Target, a DUF4142 domain-containing protein from Flavobacterium: MTISEKEETEASFFISTAKITQSIISKSQIAQQKSSDAIVQELGKRIEFQENQILNEISELATLKLIVVTEINATHKRDLYNLVDANGSDFNYIYLNAINEALKKQIELFETISRETNDKQILQVVLRYLPEQYKLLREIERIKKENV

Starting antibody Fv, with heavy (HC) and light (LC) chains each numbered sequentially: VH: DVQLQESGPSLVKPSQTLSLTCSVTGDSITRGFWSWIRKFPGNRLEYMGYVTSGGGSEYNPSLKSRISITRDTSKNQYYLDLNSVTTEDTATYYCANESGYYWGQGTLVTVSA VL: DIVLTQSPATLSVTPGNSVSLSCRASQSVKDYLHWYQQKSHESPRLLIKYATERDSGIPSRFRGRGRGTRFRLSINSVETEDFGMYFCQQVNVDGSTFGGGTKLEIK

Folding the sequences together gives this model.
């Protein structure tokens, strides 16, 4: 892999991860405000905390590597609208599904970069957060089964 | 409930290969990174290496010439092979996930003529 | 290799009293430091991850602090179940290492 291909792969990782992480944060903030279920509210709080840690670490690292990570204000995708408009029992279902899918995408980004980079700083971030991402995914899957 | 369990011989002769198995239940070994650690007599811990979720491996540089960590996803197991052992490899061997949340019970391996 | 030096090697304490265990790194590890407890004939138990974050189910009497090269584990009001070995671990991707341990024993 050439230096240019390696840099492109790493830049794609930072940009895509920042995007999905901000989306997860926004959804979890909405869940804390709208959900009447204490379990879902606490989950949203935990997810927001962890995802902010990830966003801070990837943003700091991207800055050191002179990679521009731009917040995408087009977060008003259908999923976000579905959460804002959802009420009652439908809200928790829509949130848990949306977070499950977003977390899977985030995990895939980390898995992919772990195979394709030799950058020690990026690998350190992967080693720190990938186990936490899997732990959270397992908890979400459990809650979905109990709340169906 | 993720659980890890070491298995393998408790006695290995010098110059042979030490081979251990970690059996994982409650989660897939394709989800996360999985490690081997050993504890020598006298309570010194040494990190040996890990296998990645994609099946690659990373090793402690001091062991790199004689260690292999591999996996079999169909059995949900990962393995330690340590070649050319000496009595100084006598230790309790642990499997653990990379972040340290889950540990096996440990297995004492003695290397003796 | 990053050397972790734990002190004291042995700490004798009466239950109910508080203690502080030290771990020093030979070079900065930022907050990439974990604390484990290991009782006789048991596996290590993660107490504190990334210098300050208690693992799930760890009592609040355990508190970690530090960054860079100097780290401490505090145990307020030691209970009889707390006696055993305590290890710090640095988790740098270039190579993880453990400290030599502190034995916490009854006075």
């Amino acid at each position: 892999m050439t230096i240019s291909e390696k840099e492109e792969t790493e830049a794609s990782f930072f940009i895509s991860t920042a995007k999905i992480t901000q989306s997860i944060i926004s959804k979890s903030q909405i869940a804390q405000q709208k959900s009447s279920d204490a379990i879902v509210q606490e989950l949203g709080k935990r997810i927001e905390f962890q995802e902010n840690q990830i966003l801070n670490e990837i943003s700091e690292l991207a800055t050191l590597k002179l990679i521009v990570v731009t917040e995408i204000n087009a977060t008003h995708k259908r999923d976000l609208y579905n959460l804002v408009d959802a009420n009652g029992s439908d809200f928790n279902y829509i949130y848990l599904n949306a977070i499950n899918e977003a977390l899977k995408k985030q995990i895939e980004l980390f898995e992919t970069i772990s195979r394709e980079t030799n950058d020690k700083q990026i690998l350190q971030v992967v080693l720190r957060y990938l186990p936490e991402q899997y732990k959270l995914l397992r908890e979400i899957e459990r809650i979905k089964k109990e709340n169906v | 409930d993720v659980q890890l369990q070491e298995s393998g011989p408790s006695l290995v002769k010098p110059s042979q290969t030490l081979s251990l198995t970690c059996s994982v239940t409650g989660d897939s070994i394709t989800r996360g990174f999985w490690s081997w650690i050993r504890k020598f007599p006298g309570n010194r811990l040494e990190y040996m290496g890990y296998v990645t979720s994609g099946g690659g491996s990373e090793y402690n540089p001091s062991l790199k010439s004689r260690i292999s960590i591999t996996r079999d996803t169909s059995k949900n197991q990962y393995y330690l092979d340590l070649n050319s052992v000496t009595t100084e490899d006598t230790a309790t061997y642990y499997c653990a996930n990379e972040s340290g949340y889950y540990w096996g019970q440990g297995t004492l391996v003695t290397v003796s003529a | 290799d990053i050397v972790l030096t734990q002190s004291p090697a042995t700490l004798s304490v009466t239950p109910g009293n508080s203690v502080s265990l030290s771990c020093r790194a030979s070079q900065s590890v930022k907050d990439y430091l974990h604390w484990y407890q290991q009782k006789s004939h048991e596996s290590p138990r993660l107490l504190i991850k990334y210098a300050t974050e208690r693992d799930s189910g760890i009592p609040s009497r355990f508190r970690g602090r530090g960054r860079g090269t100097r780290f401490r584990l505090s145990i307020n009001s030691v209970e009889t179940e707390d006696f055993g070995m305590y290890f710090c671990q640095q988790v740098n991707v270039d190579g993880s290492t453990f400290g030599g341990g502190t034995k916490l024993e009854i006075k």

All structures and binding effects here are computed predictions, not measurements.

## Candidate 1: LC N92R and V93I

With N92R and V93I in LC CDR3, predicted binding is about the same. LC 92 only grazes target Q124 as either residue. LC I93 keeps the valine's contacts with target K120 and Q124 but trades L127 for L123. Elsewhere, HC hydrogen bonds to target E111 and R138 disappear. The starting design remains the current lead.

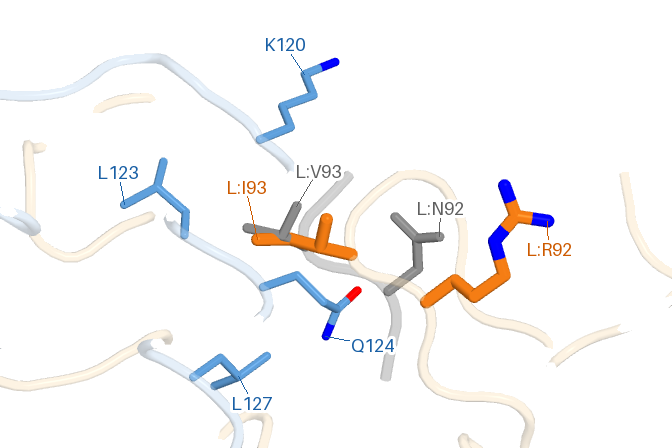
LC V93I and N92R beside target K120, L123, Q124 and L127, with old side chains gray, new ones orange and target residues blue. The close-ups each come from a single predicted structure, whose polar contacts are dashed; the discussion ignores those that don't recur across predictions.

## Candidate 2: HC D27E

The CDR1 edit HC D27E leaves the modelled interface about as good as before. Aspartate lies against target R138 and forms a salt bridge with it, whereas the longer glutamate only skims Y134 and R138. This suggests that the bridge contributes little. The edit is not kept.

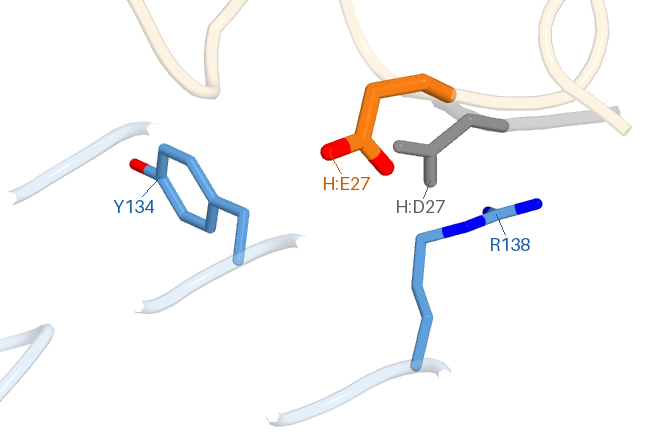
HC D27E with target Y134 and R138.

## Candidate 3: HC G32L and LC Y32E

Editing both CDR1 loops, with HC G32L and LC Y32E, is predicted to destabilize the complex severely. In the current lead, HC G32 lightly brushes target E111 and Y134, while LC Y32 hydrogen-bonds to target E57 and rests against Q124 and R128. The candidate cannot be placed reliably on the target, so no new contacts show which edit does the damage. Both are dropped.

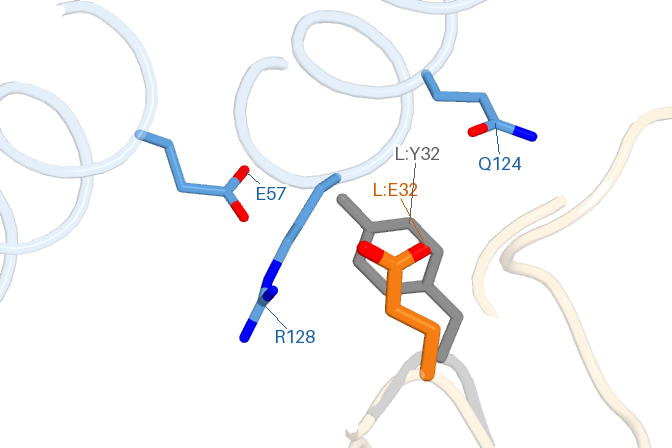
LC Y32E with target E57, Q124 and R128.

## Candidate 4: HC R31W and F33T

Predicted binding is far weaker with R31W and F33T in HC CDR1. The edits remove an arginine that touches target Y134 and pairs with E141, and a phenylalanine that covers target L127 and L130. No dependable binding mode emerges. Small, polar threonine is plausibly a poor partner for the leucines, but its effect cannot be separated from the tryptophan's. The current lead stands.

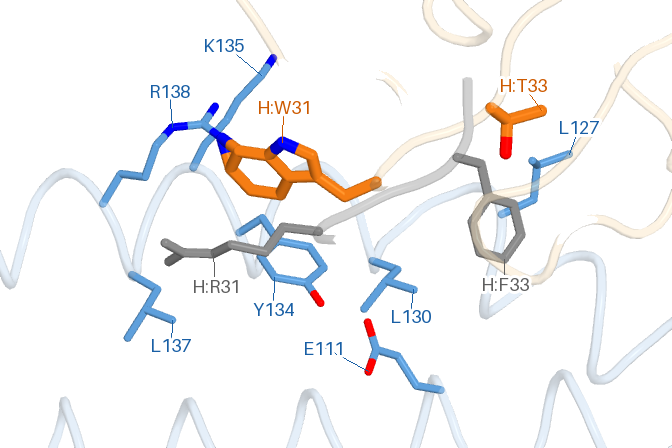
HC R31W and F33T with target E111, L127, L130, Y134, K135, L137 and R138.

## Candidate 5: HC D27E and LC Y32V

When HC D27E is combined with LC Y32V, the modelled interface deteriorates. HC E27 holds the salt bridge to target R138 this time, but LC V32 makes no lasting contact in place of the tyrosine's with target E57, Q124 and R128. Since HC D27E alone is neutral, the valine is the likelier cause. Neither edit is kept.

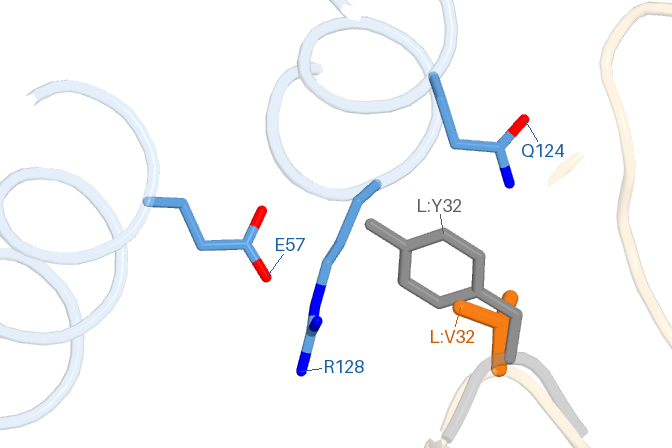
LC Y32V with target E57, Q124 and R128.

## Candidate 6: HC R31N and LC N92D

HC R31N together with LC N92D is predicted to destabilize the complex. HC N31 still meets target Y134 but has no charge to pair with E141, and HC hydrogen bonds to target E111 and R138 also go. LC D92 stays at the fringe of target Q124. Either the lost arginine or the added acid could be responsible, and the pair is discarded.

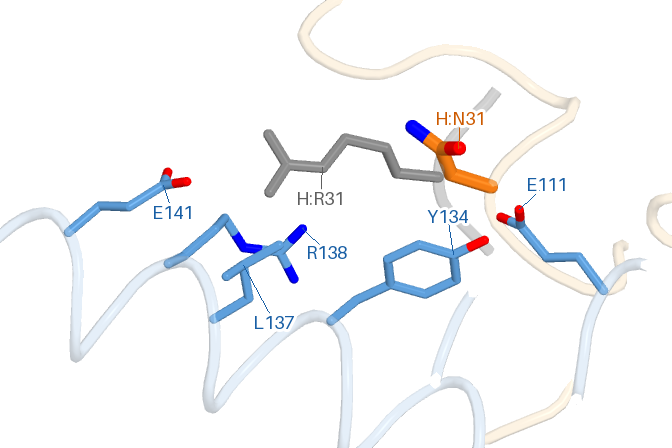
HC R31N with target E111, Y134, L137, R138 and E141.

## Candidate 7: LC Y32E

With LC Y32E alone, predicted binding is weaker. Glutamate touches and hydrogen-bonds to target Q124 but gives up E57 and R128. An acid may be unwelcome at a position that previously reached the acidic E57. The loss is milder than in candidate 3, implying that HC G32L contributes there. The current lead is unchanged.

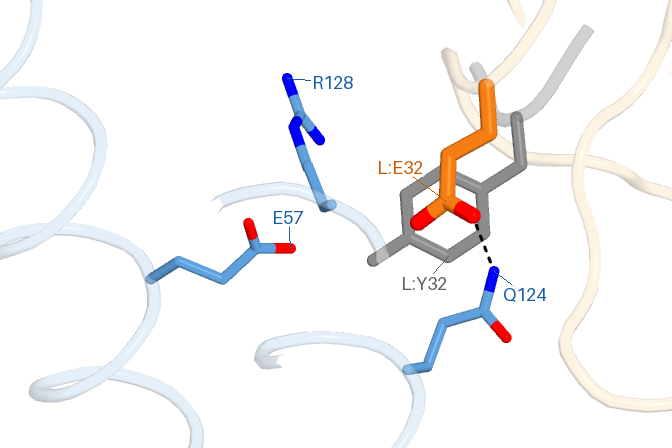
LC Y32E beside target E57, Q124 and R128.

## Candidate 8: HC G32F

HC G32F makes no appreciable difference to predicted binding. Where glycine hardly reaches the target, the ring lies against P131 and Y134, and HC E58 gains a salt bridge to target K120. However, HC F33 leaves target L130 and HC S53 loses its hydrogen bond to target E111. Gains and losses may cancel, and the current lead stays as it is.

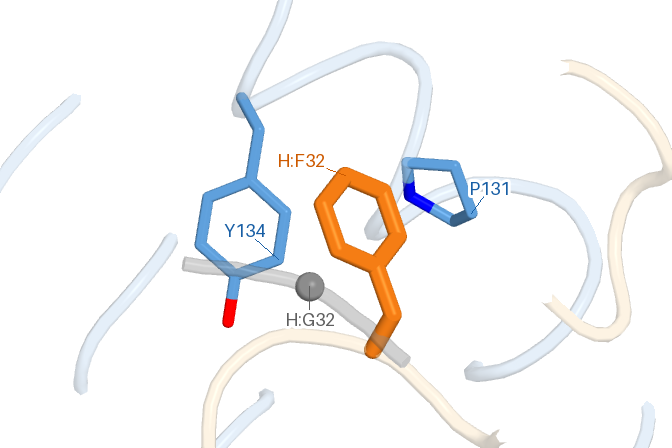
HC G32F with target P131 and Y134.

## Candidate 9: LC D31E

The modelled interface deteriorates with D31E in LC CDR1. Both acids form a salt bridge with target R128, but the extra methylene brings the carboxylate close to target E57. Repulsion between these like charges is the probable cost, and the aspartate stays.

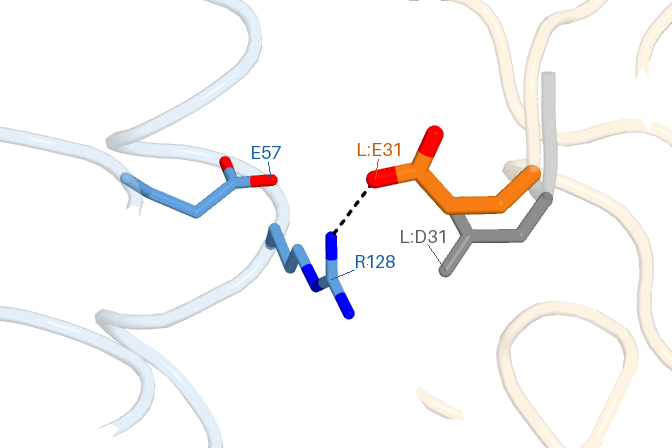
LC D31E with target E57 and R128.

## Candidate 10: HC G32H

HC G32H is predicted to destabilize the complex greatly and is rejected. Glycine sits at the edge of target E111 and Y134, while the histidine variant has no trustworthy placement from which to read contacts. Bulk alone is an unlikely explanation, because phenylalanine is tolerated here. The polarity of the imidazole may matter more.

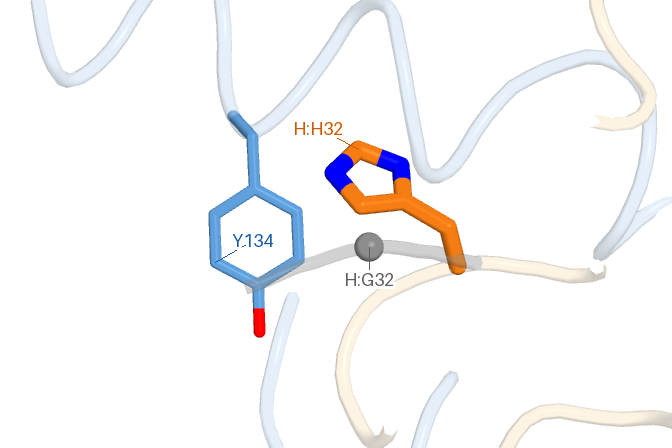
HC G32H with target Y134.

## Candidate 11: HC D27F and S53N

With HC D27F in CDR1 and HC S53N in CDR2, the modelled interface improves. HC F27 gives up the salt bridge and lays its ring against target Y134 and R138. HC N53 hydrogen-bonds to target S114, where serine bonded to E111.

Nearby, HC R31 now pairs with target E111, and the HC G32 backbone bonds to target Y134. Aromatic packing and the amide's longer reach may both help, but neither edit is isolated. This candidate becomes the current lead.

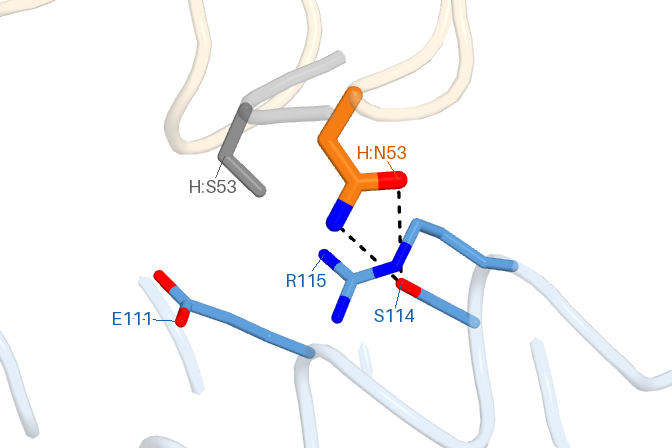
HC S53N with target E111, S114 and R115.

## Candidate 12: HC G32F

HC G32F, now alongside HC F27 and N53, makes predicted binding stronger. The ring settles onto target L127, L130 and P131, a more hydrophobic spot than it occupies in candidate 8. HC R31 takes over the glycine's backbone hydrogen bond to target Y134, although LC D94 loses its salt bridge to target K120. The preceding edits seem to position the loop so that the ring can reach the leucines. The edit joins the current lead.

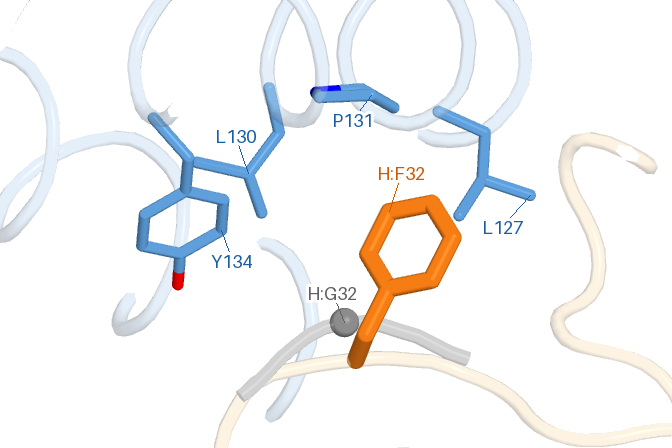
HC G32F with target L127, L130, P131 and Y134.

## Candidate 13: HC F32L and Y50H

Pairing HC F32L with the CDR2 edit HC Y50H is predicted to destabilize the complex. HC L32 touches target P131 and Y134 but not L127 or L130, and the HC R31 backbone bond to target Y134 is lost. HC H50 loses the tyrosine's faint contact with target K120. The larger contact change points to position 32, though the histidine may share the blame. Both edits are set aside.

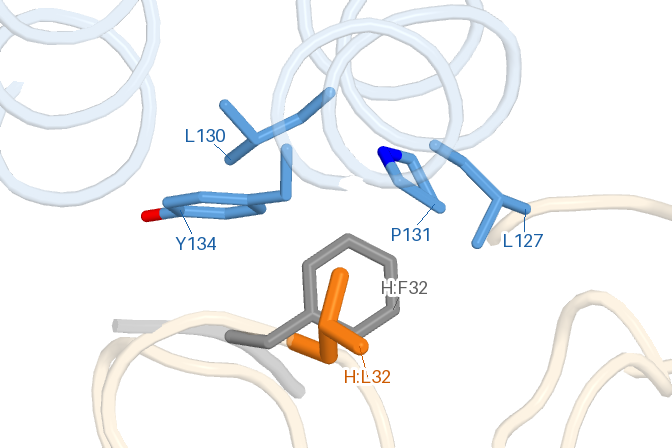
HC F32L with target L127, L130, P131 and Y134.

## Candidate 14: HC G54N and E98F

HC G54N in CDR2 comes with HC E98F in CDR3, and predicted binding is stronger. Both positions have only marginal contact beforehand. HC N54 now lies along target R115 and hydrogen-bonds to its backbone, while HC F98 presses against target L127, which should suit a ring better than a carboxylate. The HC T30 backbone also gains a bond to target R115, though HC N53 loses one to the backbone of target E111. Credit belongs to the pair, and both enter the current lead.

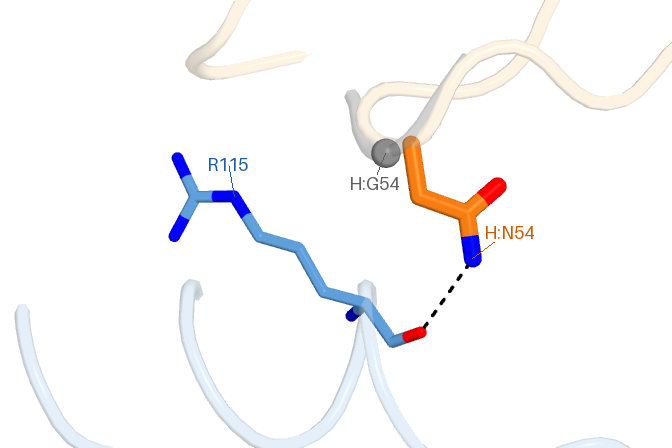
HC G54N with target R115.

## Candidate 15: HC F32I

With HC F32I, the modelled interface deteriorates. Isoleucine retains target L130 but loses L127 and P131, and the HC R31 backbone bond to target Y134 again disappears. Hydrophobicity alone appears insufficient, as a broad ring spans this patch better than a branched side chain. Phenylalanine stays.

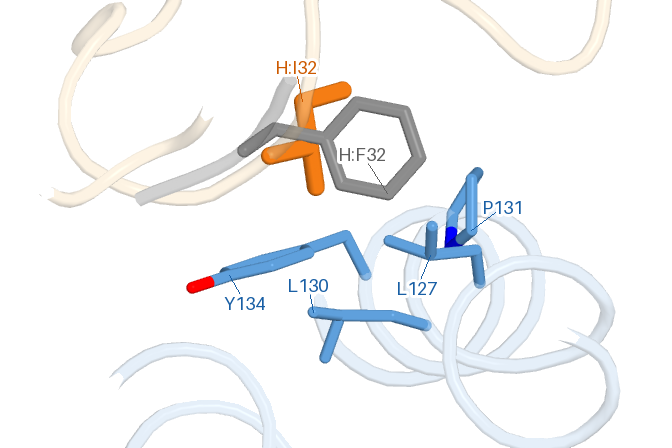
HC F32I with target L127, L130, P131 and Y134.

## Candidate 16: LC Y32G

Predicted binding is essentially unchanged by LC Y32G. Glycine loses the tyrosine's hydrogen bond to target E57 and its packing against Q124 and R128, with nothing gained, so the contacts do not explain the result. The remodelled HC may make the tyrosine dispensable, or valine and glutamate may carry penalties of their own. The edit is not carried forward.

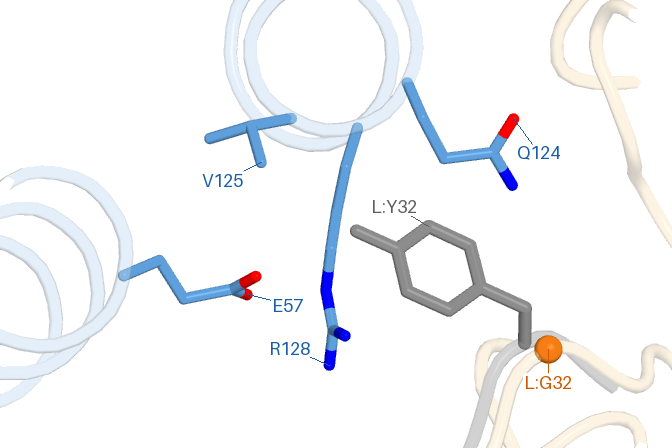
LC Y32G with target E57, Q124, V125 and R128.

## Candidate 17: HC F33W

HC F33W is predicted neither to stabilize nor to destabilize the complex noticeably. Tryptophan covers target L123 and L127, just as phenylalanine does. The salt bridge to target K120 passes from HC E58 to LC D94, and HC CDR2 loses some packing against target S114 and R115. The larger ring appears to offer no net gain and is not adopted.

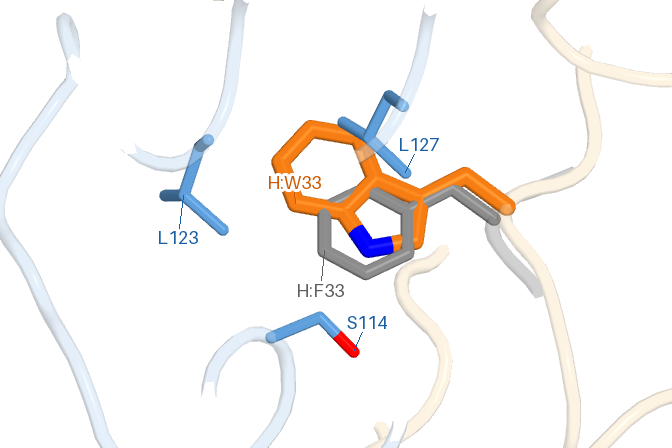
HC F33W with target S114, L123 and L127.

## Final design

Candidate 14 is the best overall, carrying HC D27F, G32F, S53N, G54N and E98F with an unchanged LC. Its predicted binding is far stronger than that of the starting design, and its interface is modelled with confidence.

Final sequence: VH: DVQLQESGPSLVKPSQTLSLTCSVTGFSITRFFWSWIRKFPGNRLEYMGYVTNNGGSEYNPSLKSRISITRDTSKNQYYLDLNSVTTEDTATYYCANFSGYYWGQGTLVTVSA VL: DIVLTQSPATLSVTPGNSVSLSCRASQSVKDYLHWYQQKSHESPRLLIKYATERDSGIPSRFRGRGRGTRFRLSINSVETEDFGMYFCQQVNVDGSTFGGGTKLEIK

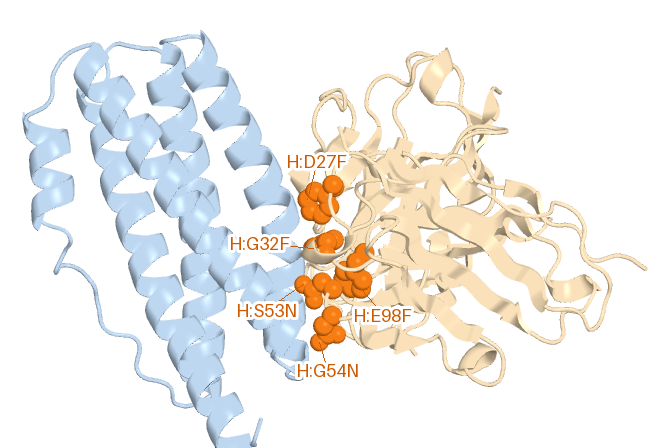
The whole final complex, with the target pale blue, the binder pale orange and side chains that differ from the start as orange spheres.

## What the target wants

The predictions favor aromatic cover for the helical patch of target L123, L127, L130 and P131, supplied by HC F32, F33 and F98. HC 33 accepts tryptophan too. HC 32 does best with phenylalanine, whose benefit appears only once HC F27 and N53 are present.

Beside this patch, the favored design sets HC F27 against target Y134, pairs HC R31 with target E111, and offers the amides of HC N53 and N54 to target S114 and R115. Support for these choices, and for HC F98, comes from paired edits.

The modelled rim is largely polar. Acids at HC E58 and LC D31, E53 and D55 meet target K120, R128 and K135. HC Y101 and LC K49 engage target E132, and the LC CDR3 backbone bonds to target Q124. Most of these contacts are untested, but LC 31 favors aspartate over glutamate, probably to stay clear of target E57.

The predictions argue against histidine, isoleucine and probably leucine at HC 32, and against combining HC R31W with F33T. They also disfavor glutamate and probably valine at LC 32 in the starting design, although glycine is tolerated there in the final one.